Side-chain swaps in an antibody Fv against a Paenibacillus acetyltransferase

Target, a GNAT family N-acetyltransferase from Paenibacillus: MQIQNENGRFFVANDGKDLAEITYSLDKEAGELVIDHTRVSEELRGQGTGQELVRAVVDKARNENLKIVPVCSYAAHQFEKHPEYKDVLSGNTGGRA

Starting Fv, with each chain numbered sequentially: VH: QVQLVQSGAEVKKPGSSVKVSCKASGGTSSNYLISWVRQAPGQGLEWMGWIIFRDGTTNYAQKFQGRVIITADESSNTAYMELNSLKSEDTAVYYCAKSYAFEPNSPFFPYGSEQRIWGQGTMVTVSS VL: DIVLTQTPLSLPVSLGDQASISCRSSQSVKLFLGLDGLHWYLQKPGQSPKLLIYKGSFRFSGVPDRFSGSGSGTDFTLKISRVEAEDLGVYFCSQSSYSGRSTFGAGTKLELK

The predicted pose of the binder on its target:
């Protein structure tokens, strides 16, 4: 199943039913994507779907020169597990002064 | 654009209470935290407490524990700070400020951090 | 509670000078992922405070690059490379920690000589 994108979310669906999603909002003034919620249905648990959804938001932030605020605890734990996401974490400018 | 608009100035007598409102625009897209900070004339900033807007969790500075009540009304996107048993030393400008509220299980900052947006301030004068 | 000590409390400058303000915390303010829970605000006369630098060294949106923050753990510095008239006012450091309680430094007044 492919990850799809529409305004404010990435999601996985089958037969019109959402099985997993990550939602975000854009804070234009701060240049930040705020991750609000992550949900993975029991059908997809253990398949890494949540990690793929967080990666999709990370890729979006990189492509659009945005930073991420992981308000959602699942997303925050993914940033803990994946130090390579640090380049898009809000509060980290990659050492630029 | 996100804004915080506070209620107008108040003049109060010692022993009374004041309730200051802080209305947030755009506050329903993310869970956020409203802090209350006061500044007596010619003095620095003093943190009073905060509320996590969506779930009502509060934390108060020890100095104000028992005198301050911070509440929120999600339906109107408004937070309130009530300070009881007013004294002349409570004469100050009272600010609200907004930050992101991380969820309780977050390895990051389970409570908000920097105050990104500030209200215009509400002058409360306590005089006999 | 964590006590923040700012020095100096008053900093007279000429326009174009470099300015440097220190904030020292009584305990470490380190957070996860090497971040620091130490933030800088400017309050111009008659205005609300505004965020300048957050999490030790990161400039907030719209803040000029003449402002920089450095330091880690307990010892932090705000620098202004060339002071402009719009920079005058009172600078506060603030901390946020895992306890959920914040504190502010006493402030540093940046003013013309």
């Amino acid at each position: 199943m492919q990850i799809q994108n529409e305004n404010g979310r990435f999601f996985v669906a089958n037969d019109g039913k959402d099985l997993a999603e990550i939602t975000y909002s854009l804070d234009k003034e701060a240049g930040e994507l705020v991750i609000d919620h992550t949900r993975v249905s029991e059908e997809l648990r253990g398949q890494g779907t949540g990690q793929e959804l967080v990666r999709a938001v990370v890729d979006k932030a990189r492509n659009e020169n945005l930073k991420i605020v992981p308000v959602c605890s699942y997303a925050a734990h993914q940033f803990e597990k994946h130090p390579e996401y640090k380049d898009v974490l809000s509060g980290n400018t990659g050492g630029r002064a | 654009q996100v804004q915080l608009v506070q209620s107008g100035a108040e003049v109060k007598k010692p022993g009374s209470s004041v309730k200051v409102s802080c209305k947030a625009s755009g506050g329903t897209s993310s869970n956020y935290l409203i802090s209350w900070v006061r500044q007596a004339p010619g003095q620095g900033l003093e943190w009073m407490g905060w509320i996590i807007f969506r779930d009502g969790t509060t934390n108060y500075a020890q100095k104000f524990q028992g005198r301050v009540i911070i509440t929120a009304d999600e339906s109107s996107n408004t937070a309130y700070m009530e300070l009881n048993s007013l004294k002349s030393e409570d004469t100050a400008v009272y600010y609200c400020a907004k930050s992101y509220a991380f969820e309780p299980n977050s390895p990051f900052f389970p409570y908000g951090s920097e105050q990104r947006i500030w209200g215009q301030g509400t002058m409360v004068t306590v005089s006999s | 509670d964590i006590v923040l000590t700012q020095t100096p409390l008053s900093l007279p400058v000429s326009l174009g000078d470099q300015a440097s303000i220190s904030c020292r915390s009584s305990q470490s303010v380190k957070l996860f992922l090497g971040l620091d829970g130490l933030h800088w605000y400017l309050q111009k006369p008659g205005q609300s405070p505004k965020l300048l630098i957050y999490k030790g060294s990161f400039r907030f949106s719209g803040v000029p690059d003449r402002f920089s923050g450095s330091g880690s753990g307990t010892d932090f510095t705000l620098k202004i490379s060339r002071v402009e008239a719009e920079d005058l006012g009172v600078y506060f450091c603030s901390q946020s920690s895992y306890s959920g309680r914040s504190t502010f430094g006493a402030g540093t007044k940046l003013e013309l000589k």

Every structure and binding outcome here comes from a computer prediction, and none has been measured.

1. In the starting design, the first reference, heavy-chain R116 of CDR-H3 forms a salt bridge with target E32 and a hydrogen bond with target S90. Would R116Q help or hurt the predicted interaction? Result: Hurt. The variant has no reliable modelled position on the target. Glutamine is shorter than arginine and uncharged, so losing the salt bridge is a likely cause. R116 stays.

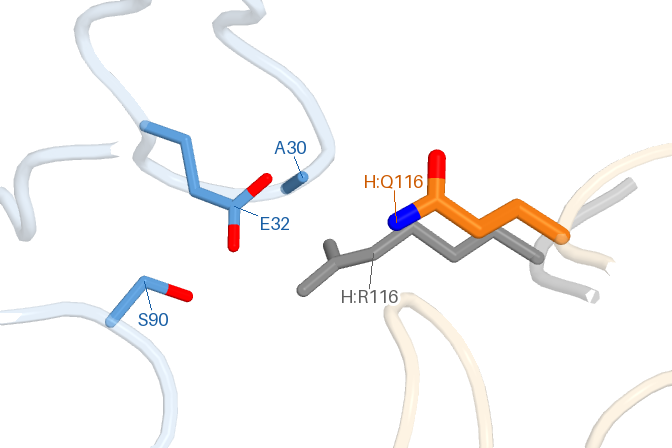
Heavy-chain R116Q near target A30, E32 and S90, with the old side chain gray, the new one orange and target residues blue. In every panel, a dashed line is a polar contact in that particular model; the text counts only contacts that most of the models share.

2. Heavy-chain N105, in CDR-H3, hydrogen-bonds through its backbone to H77 on a target helix. Is this binder improved by N105D? Result: It appears not; predicted binding worsens. How the variant would sit on the target is uncertain. Aspartate has nearly the same shape and could offer the same backbone bond, so suspicion falls on its negative charge, which may be unwelcome beside a helix carrying target E80. The reference is unchanged.

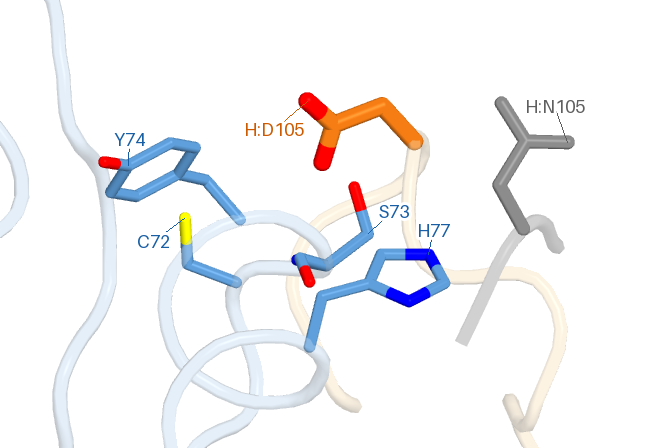
Heavy-chain N105D, laid onto the earlier design's pose, with target C72, S73, Y74 and H77.

3. Heavy-chain R54, in CDR-H2, has no lasting contact with the target. What's the verdict on R54K? Result: Favourable: predicted binding improves. Lysine keeps the positive charge and likewise makes no steady contact, so the interface offers no explanation for the gain. This variant becomes the reference.

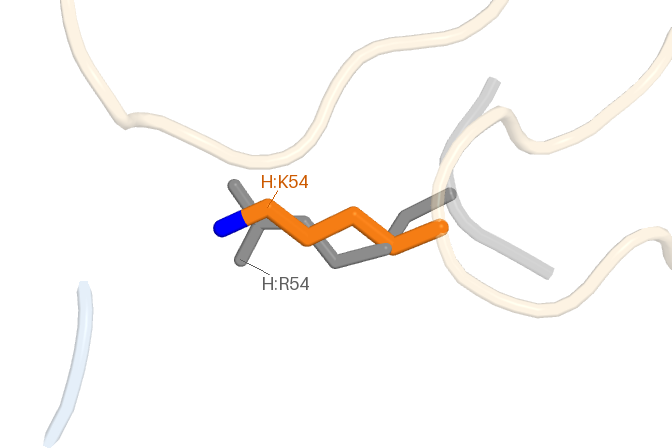
Heavy-chain R54K, with no target residue near enough to draw.

4. Heavy-chain N105 has its backbone bond to target H77, light-chain F32 in CDR-L1 rests against target E80, and light-chain S61 in CDR-L2 hydrogen-bonds to the backbone of target E29. Do heavy-chain N105R and light-chain F32S and S61H together reduce the binder's predicted affinity? Result: No, they leave it about as is. R105 keeps the bond to H77, and H61 keeps the bond to E29 while lying against E29 and A30. S32 only grazes E80. With both hydrogen bonds preserved, these positions seem to have some freedom, although small gains and losses could be cancelling. None of the swaps is kept.

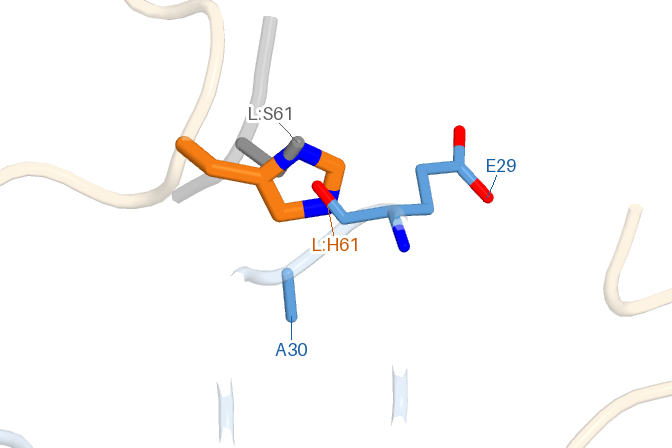
Light-chain S61H beside target E29 and A30.

5. Heavy-chain F108, in CDR-H3, lies against target P70 and A76 in the reference. Would F108Y help or hurt the modelled interaction? Result: Hurt. The tyrosine leaves P70 and settles against target A76, H77 and E80. Elsewhere, heavy-chain N105 loses its bond to H77, heavy-chain T28 parts from target S25, and light-chain F58 parts from target T93. The added hydroxyl probably makes the ring too long or too polar for this nonpolar spot, shifting the loop. The swap is dropped.

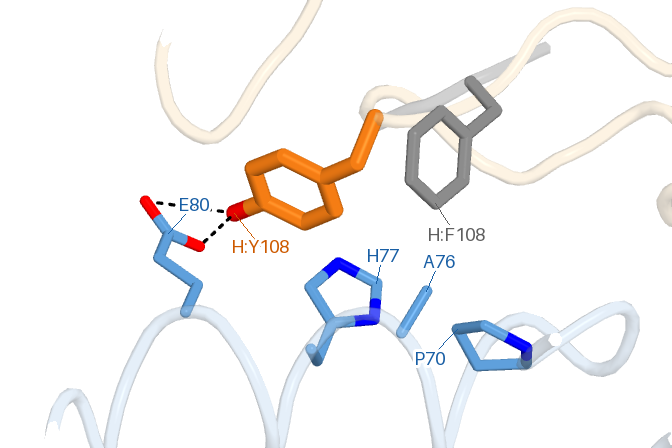
Heavy-chain F108Y with target P70, A76, H77 and E80.

6. Heavy-chain F102, in CDR-H3, covers target V69, P70 and V71, a hydrophobic run where a strand ends. Is this binder improved by F102P? Result: It appears not; binding is predicted to weaken. No convincing arrangement of the complex emerges. Proline cannot cover as much surface as a phenyl ring, and it also constrains the backbone just before heavy-chain E103, which pairs its main chain with V71. Either effect could be responsible, and F102 remains.

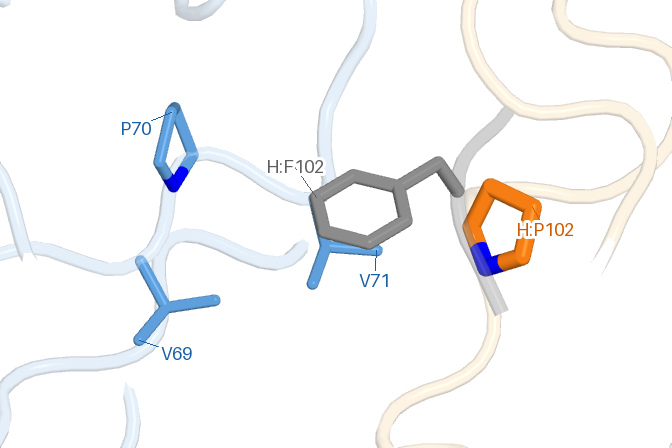
Heavy-chain F102P with target V69, P70 and V71.

7. On the light chain, F32 touches target E80, framework residue Y54 rests on target G91, and S61 bonds to the backbone of target E29. What's the verdict on F32K, Y54N and S61W together? Result: Neutral. Predicted binding is essentially unchanged. K32 forms a salt bridge with E80, but N54 hardly reaches G91, and W61 lies against target A30 without the bond to E29. Heavy-chain F108 also loses contact with target P70. The new charge pair may offset these losses, or it may be too exposed to water to add much. The reference stands.

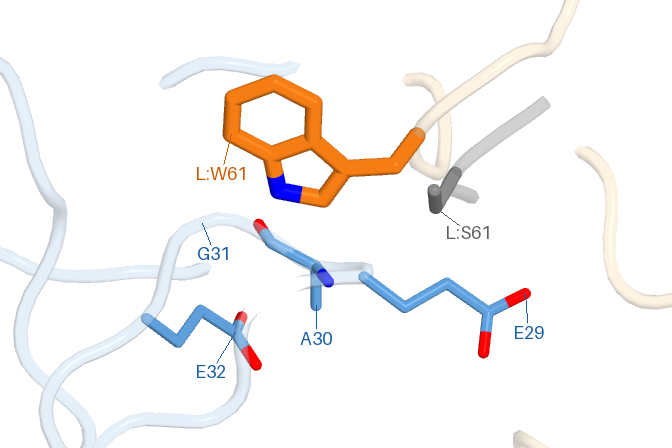
Light-chain S61W near target E29, A30, G31 and E32.

8. In the reference, heavy-chain Y100 of CDR-H3 hydrogen-bonds to target E32 and nestles against target V34, V69 and V71. Heavy-chain F108 contacts target P70 and A76, while light-chain L33 in CDR-L1 just brushes target F79, E80, K86 and L89. Do heavy-chain Y100W and F108L with light-chain L33S reduce the predicted affinity? Result: Yes, they reduce it sharply. The variant cannot be placed on the target with confidence. Tryptophan may be too bulky for the valine cluster, and serine removes a hydrophobic side chain near F79 and L89, but this variant cannot separate the effects of its three swaps. All are set aside.

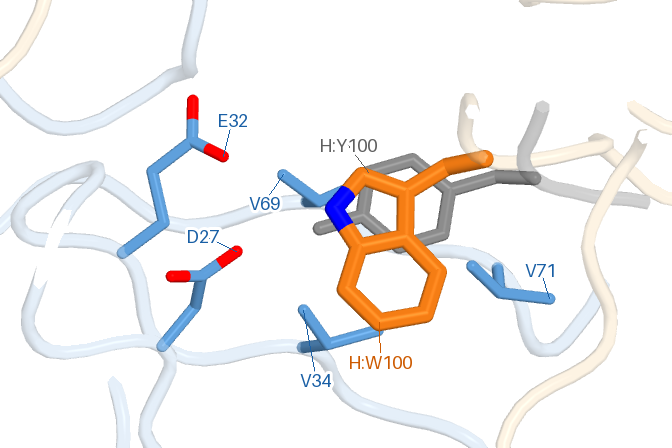
Heavy-chain Y100W with target D27, E32, V34, V69 and V71.

9. Heavy-chain F108 still sits on target P70 and A76. Light-chain K30 in CDR-L1 has no steady target contact, and light-chain F58 in CDR-L2 lies along the target loop of G91, N92 and T93. Would heavy-chain F108L with light-chain K30V and F58N help or hurt the predicted interaction? Result: Help, by a large margin. N58 hydrogen-bonds to the backbone of G91 and stays close against it, and light-chain L35 gains contact with target L89, G91 and N92. L108 only skims P70, and V30 makes no lasting contact. Glycine leaves its backbone accessible, which suits a small amide partner, and removing two rings may let the light chain settle closer. No swap can be credited individually, though F108L now looks unlikely to explain variant 8 on its own. This variant becomes the reference.

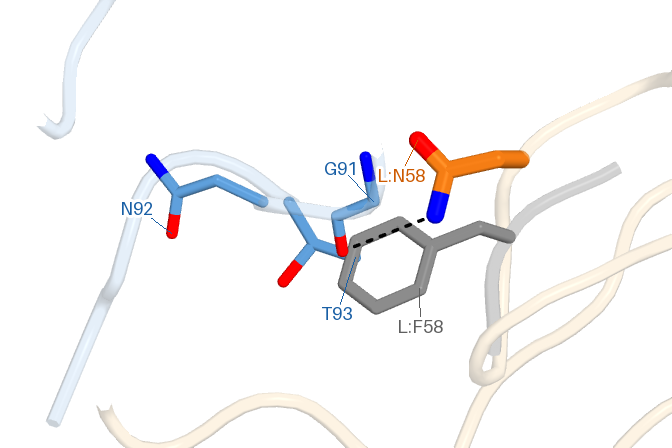
Light-chain F58N with target G91, N92 and T93.

10. Heavy-chain E103 makes a backbone-to-backbone hydrogen bond with target V71, touches target C72, and bonds to both the backbone and side chain of target S73. Heavy-chain S106, also in CDR-H3, touches S73, and light-chain L35 in CDR-L1 contacts target L89, G91 and N92. Is this binder improved by heavy-chain E103A and S106L with light-chain L35I? Result: It appears not; modelled binding worsens. A103 holds no steady contact, L106 only brushes target S73, A76 and E80, and I35 retains just N92. Heavy-chain P107 and L108 gain contacts on the helix bearing E80, but heavy-chain T28 and S30 let go of target S25, and heavy-chain Y100 loses its bond to target E32. Alanine cannot replace the carboxylate's hydrogen bonds, a plausible cause, though the branched isoleucine may also fit less well. Nothing is carried forward.

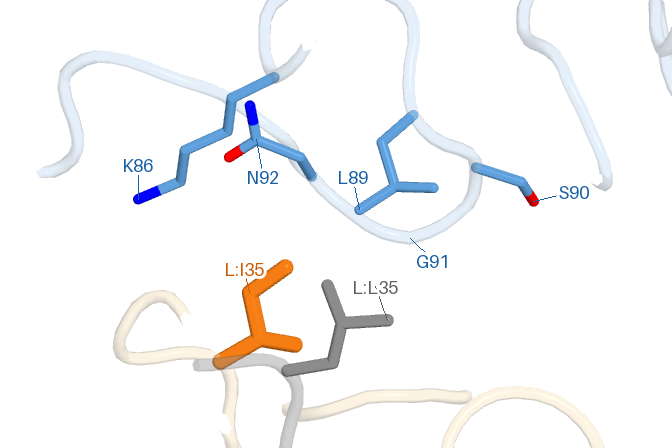
Light-chain L35I with target K86, L89, S90, G91 and N92.

11. Heavy-chain T28, in CDR-H1, rests against S25 on a target strand. What's the verdict on T28S? Result: Neutral. The binding prediction hardly moves. Without threonine's methyl group, the residue no longer keeps in touch with S25, which suggests that this contact contributes little. The reference keeps T28.

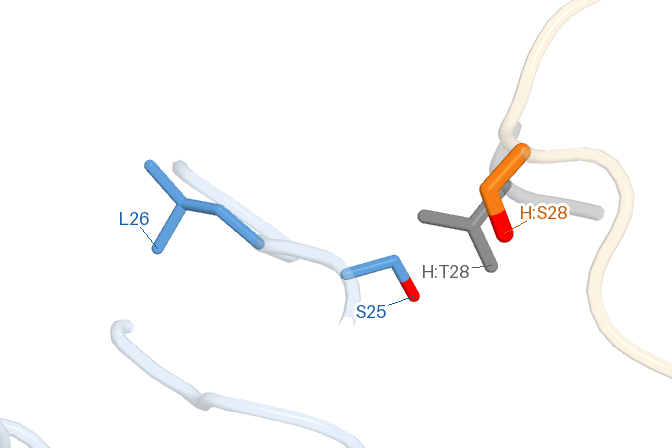
Heavy-chain T28S near target S25 and L26.

12. Heavy-chain S30 in CDR-H1 hydrogen-bonds to target S25 and D36. Heavy-chain N105 now bonds to target S73 as well as H77, and light-chain S57 in CDR-L2 grazes target T93. Do heavy-chain S30G and N105P with light-chain S57N reduce the expected affinity? Result: Yes, they reduce it greatly. G30 scarcely meets D36 and P105 has no steady contact, although N57 leans on T93. Heavy-chain S106 and L108 gain contacts around target E80, while heavy-chain T28, Y100 and F102 lose their links to target S25, E32 and P70, respectively. Proline lacks a backbone NH and restricts the loop's shape, so it may disturb CDR-H3 as the arginine in variant 4 did not. Glycine's missing hydroxyl could also contribute. The reference stays as it is.

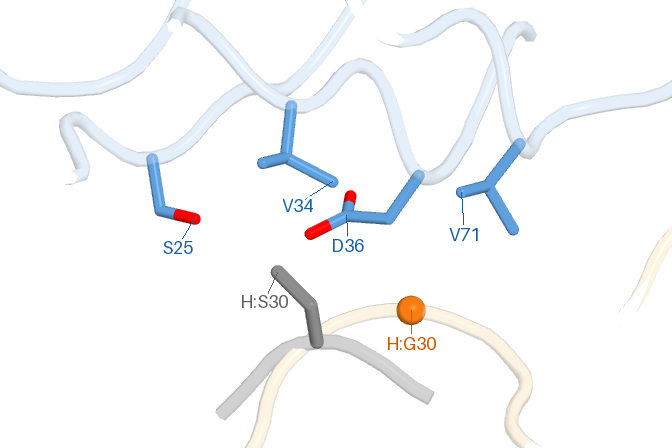
Heavy-chain S30G with target S25, V34, D36 and V71.

13. Heavy-chain F53, in CDR-H2, makes no steady target contact. Would F53M help or hurt the predicted interaction? Result: Neither, really. Methionine, also hydrophobic, stays off the target too. Heavy-chain Y100 loses its hydrogen bond to target E32 with no clear penalty, so that bond alone probably does not explain variants 10 and 12. The swap is not kept.

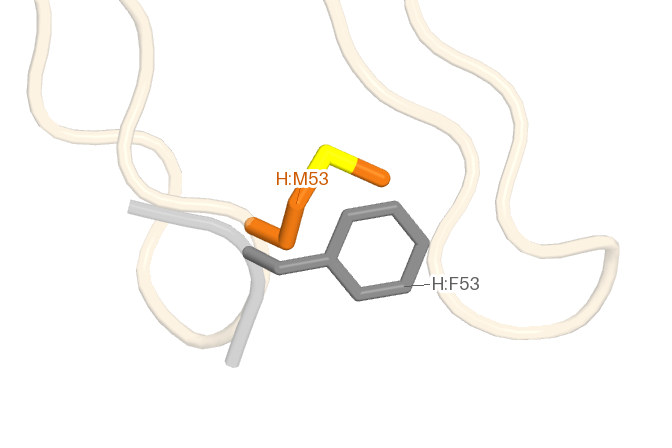
Heavy-chain F53M, with no target residue within drawing range.

14. Heavy-chain A101, between Y100 and F102 in CDR-H3, lightly touches target V71. Is this binder improved by A101I? Result: It appears not; predicted binding is much worse. Isoleucine makes no more contact with V71 than alanine does. Heavy-chain S30 and Y100 lose their bonds to target S25 and E32, and light-chain L33 comes away from target F79. These scattered losses suggest that the bulky, branched side chain crowds the loop and changes how the Fv sits. A101 stays.

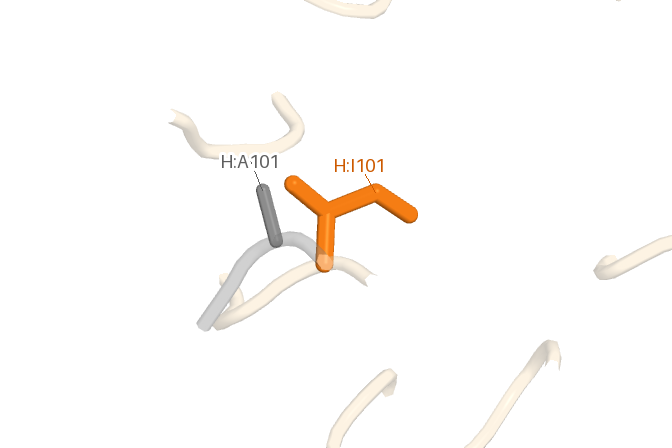
Heavy-chain A101I, with no target residue close enough to show.

15. Heavy-chain I52 in CDR-H2 and light-chain R101 in CDR-L3 have no lasting target contacts, while light-chain F32 rests against target E80. What's the verdict on heavy-chain I52T with light-chain F32P and R101I? Result: Favourable: binding improves in the prediction. None of the new side chains holds a steady contact. Heavy-chain N31 now meets target V71 and heavy-chain P107 meets E80, while heavy-chain T28 leaves target S25 and heavy-chain S30 loses its bonds to target S25 and D36. The benefit may come indirectly from loop shape, but the contacts do not establish a cause or single out a swap. This variant becomes the reference.

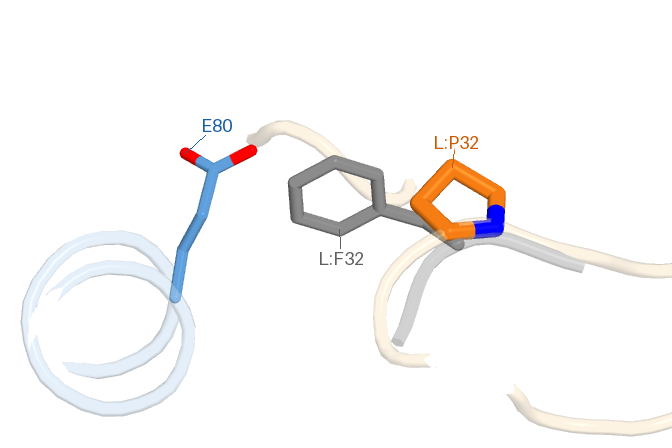
Light-chain F32P beside target E80.

Variant 15 is the best design overall, with a confidently modelled interface and far better predicted binding than the start. It carries heavy-chain I52T, R54K and F108L and light-chain K30V, F32P, F58N and R101I.

Final sequence: VH: QVQLVQSGAEVKKPGSSVKVSCKASGGTSSNYLISWVRQAPGQGLEWMGWITFKDGTTNYAQKFQGRVIITADESSNTAYMELNSLKSEDTAVYYCAKSYAFEPNSPLFPYGSEQRIWGQGTMVTVSS VL: DIVLTQTPLSLPVSLGDQASISCRSSQSVVLPLGLDGLHWYLQKPGQSPKLLIYKGSNRFSGVPDRFSGSGSGTDFTLKISRVEAEDLGVYFCSQSSYSGISTFGAGTKLELK

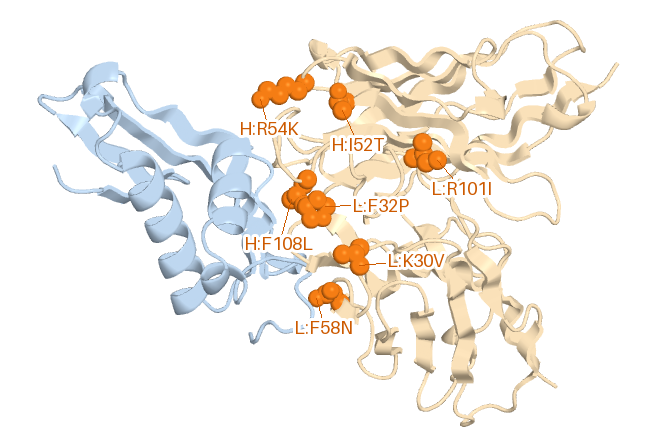
The whole final complex, with the target pale blue, the binder pale orange and side chains that differ from the start as orange spheres.

The predictions favour a binder centred on CDR-H3. Heavy-chain Y100 and F102 supply aromatic cover for target V34, V69, P70 and V71, with a small residue at 101 between them. Heavy-chain E103 provides hydrogen bonds to target V71 and S73, and R116 supplies a positive charge for target E32. Along the target helix, heavy-chain 105 makes a backbone bond to H77, and P107 lies against A76, H77 and E80.

On the light chain, the favoured arrangement has leucines at 33 and 35 around target L89, an asparagine at 58 bonding to the backbone of target G91, and a hydrogen-bonding residue at 61 near target E29. Light-chain 32 seems tolerant, while the ring at heavy-chain 108 and the contacts of heavy-chain T28 and S30 appear dispensable.

The predictions argue against heavy-chain R116Q, N105D, F102P, F108Y and A101I, each unfavourable on its own. Heavy-chain Y100W, E103A and N105P also call for caution, though each is tested only alongside other swaps.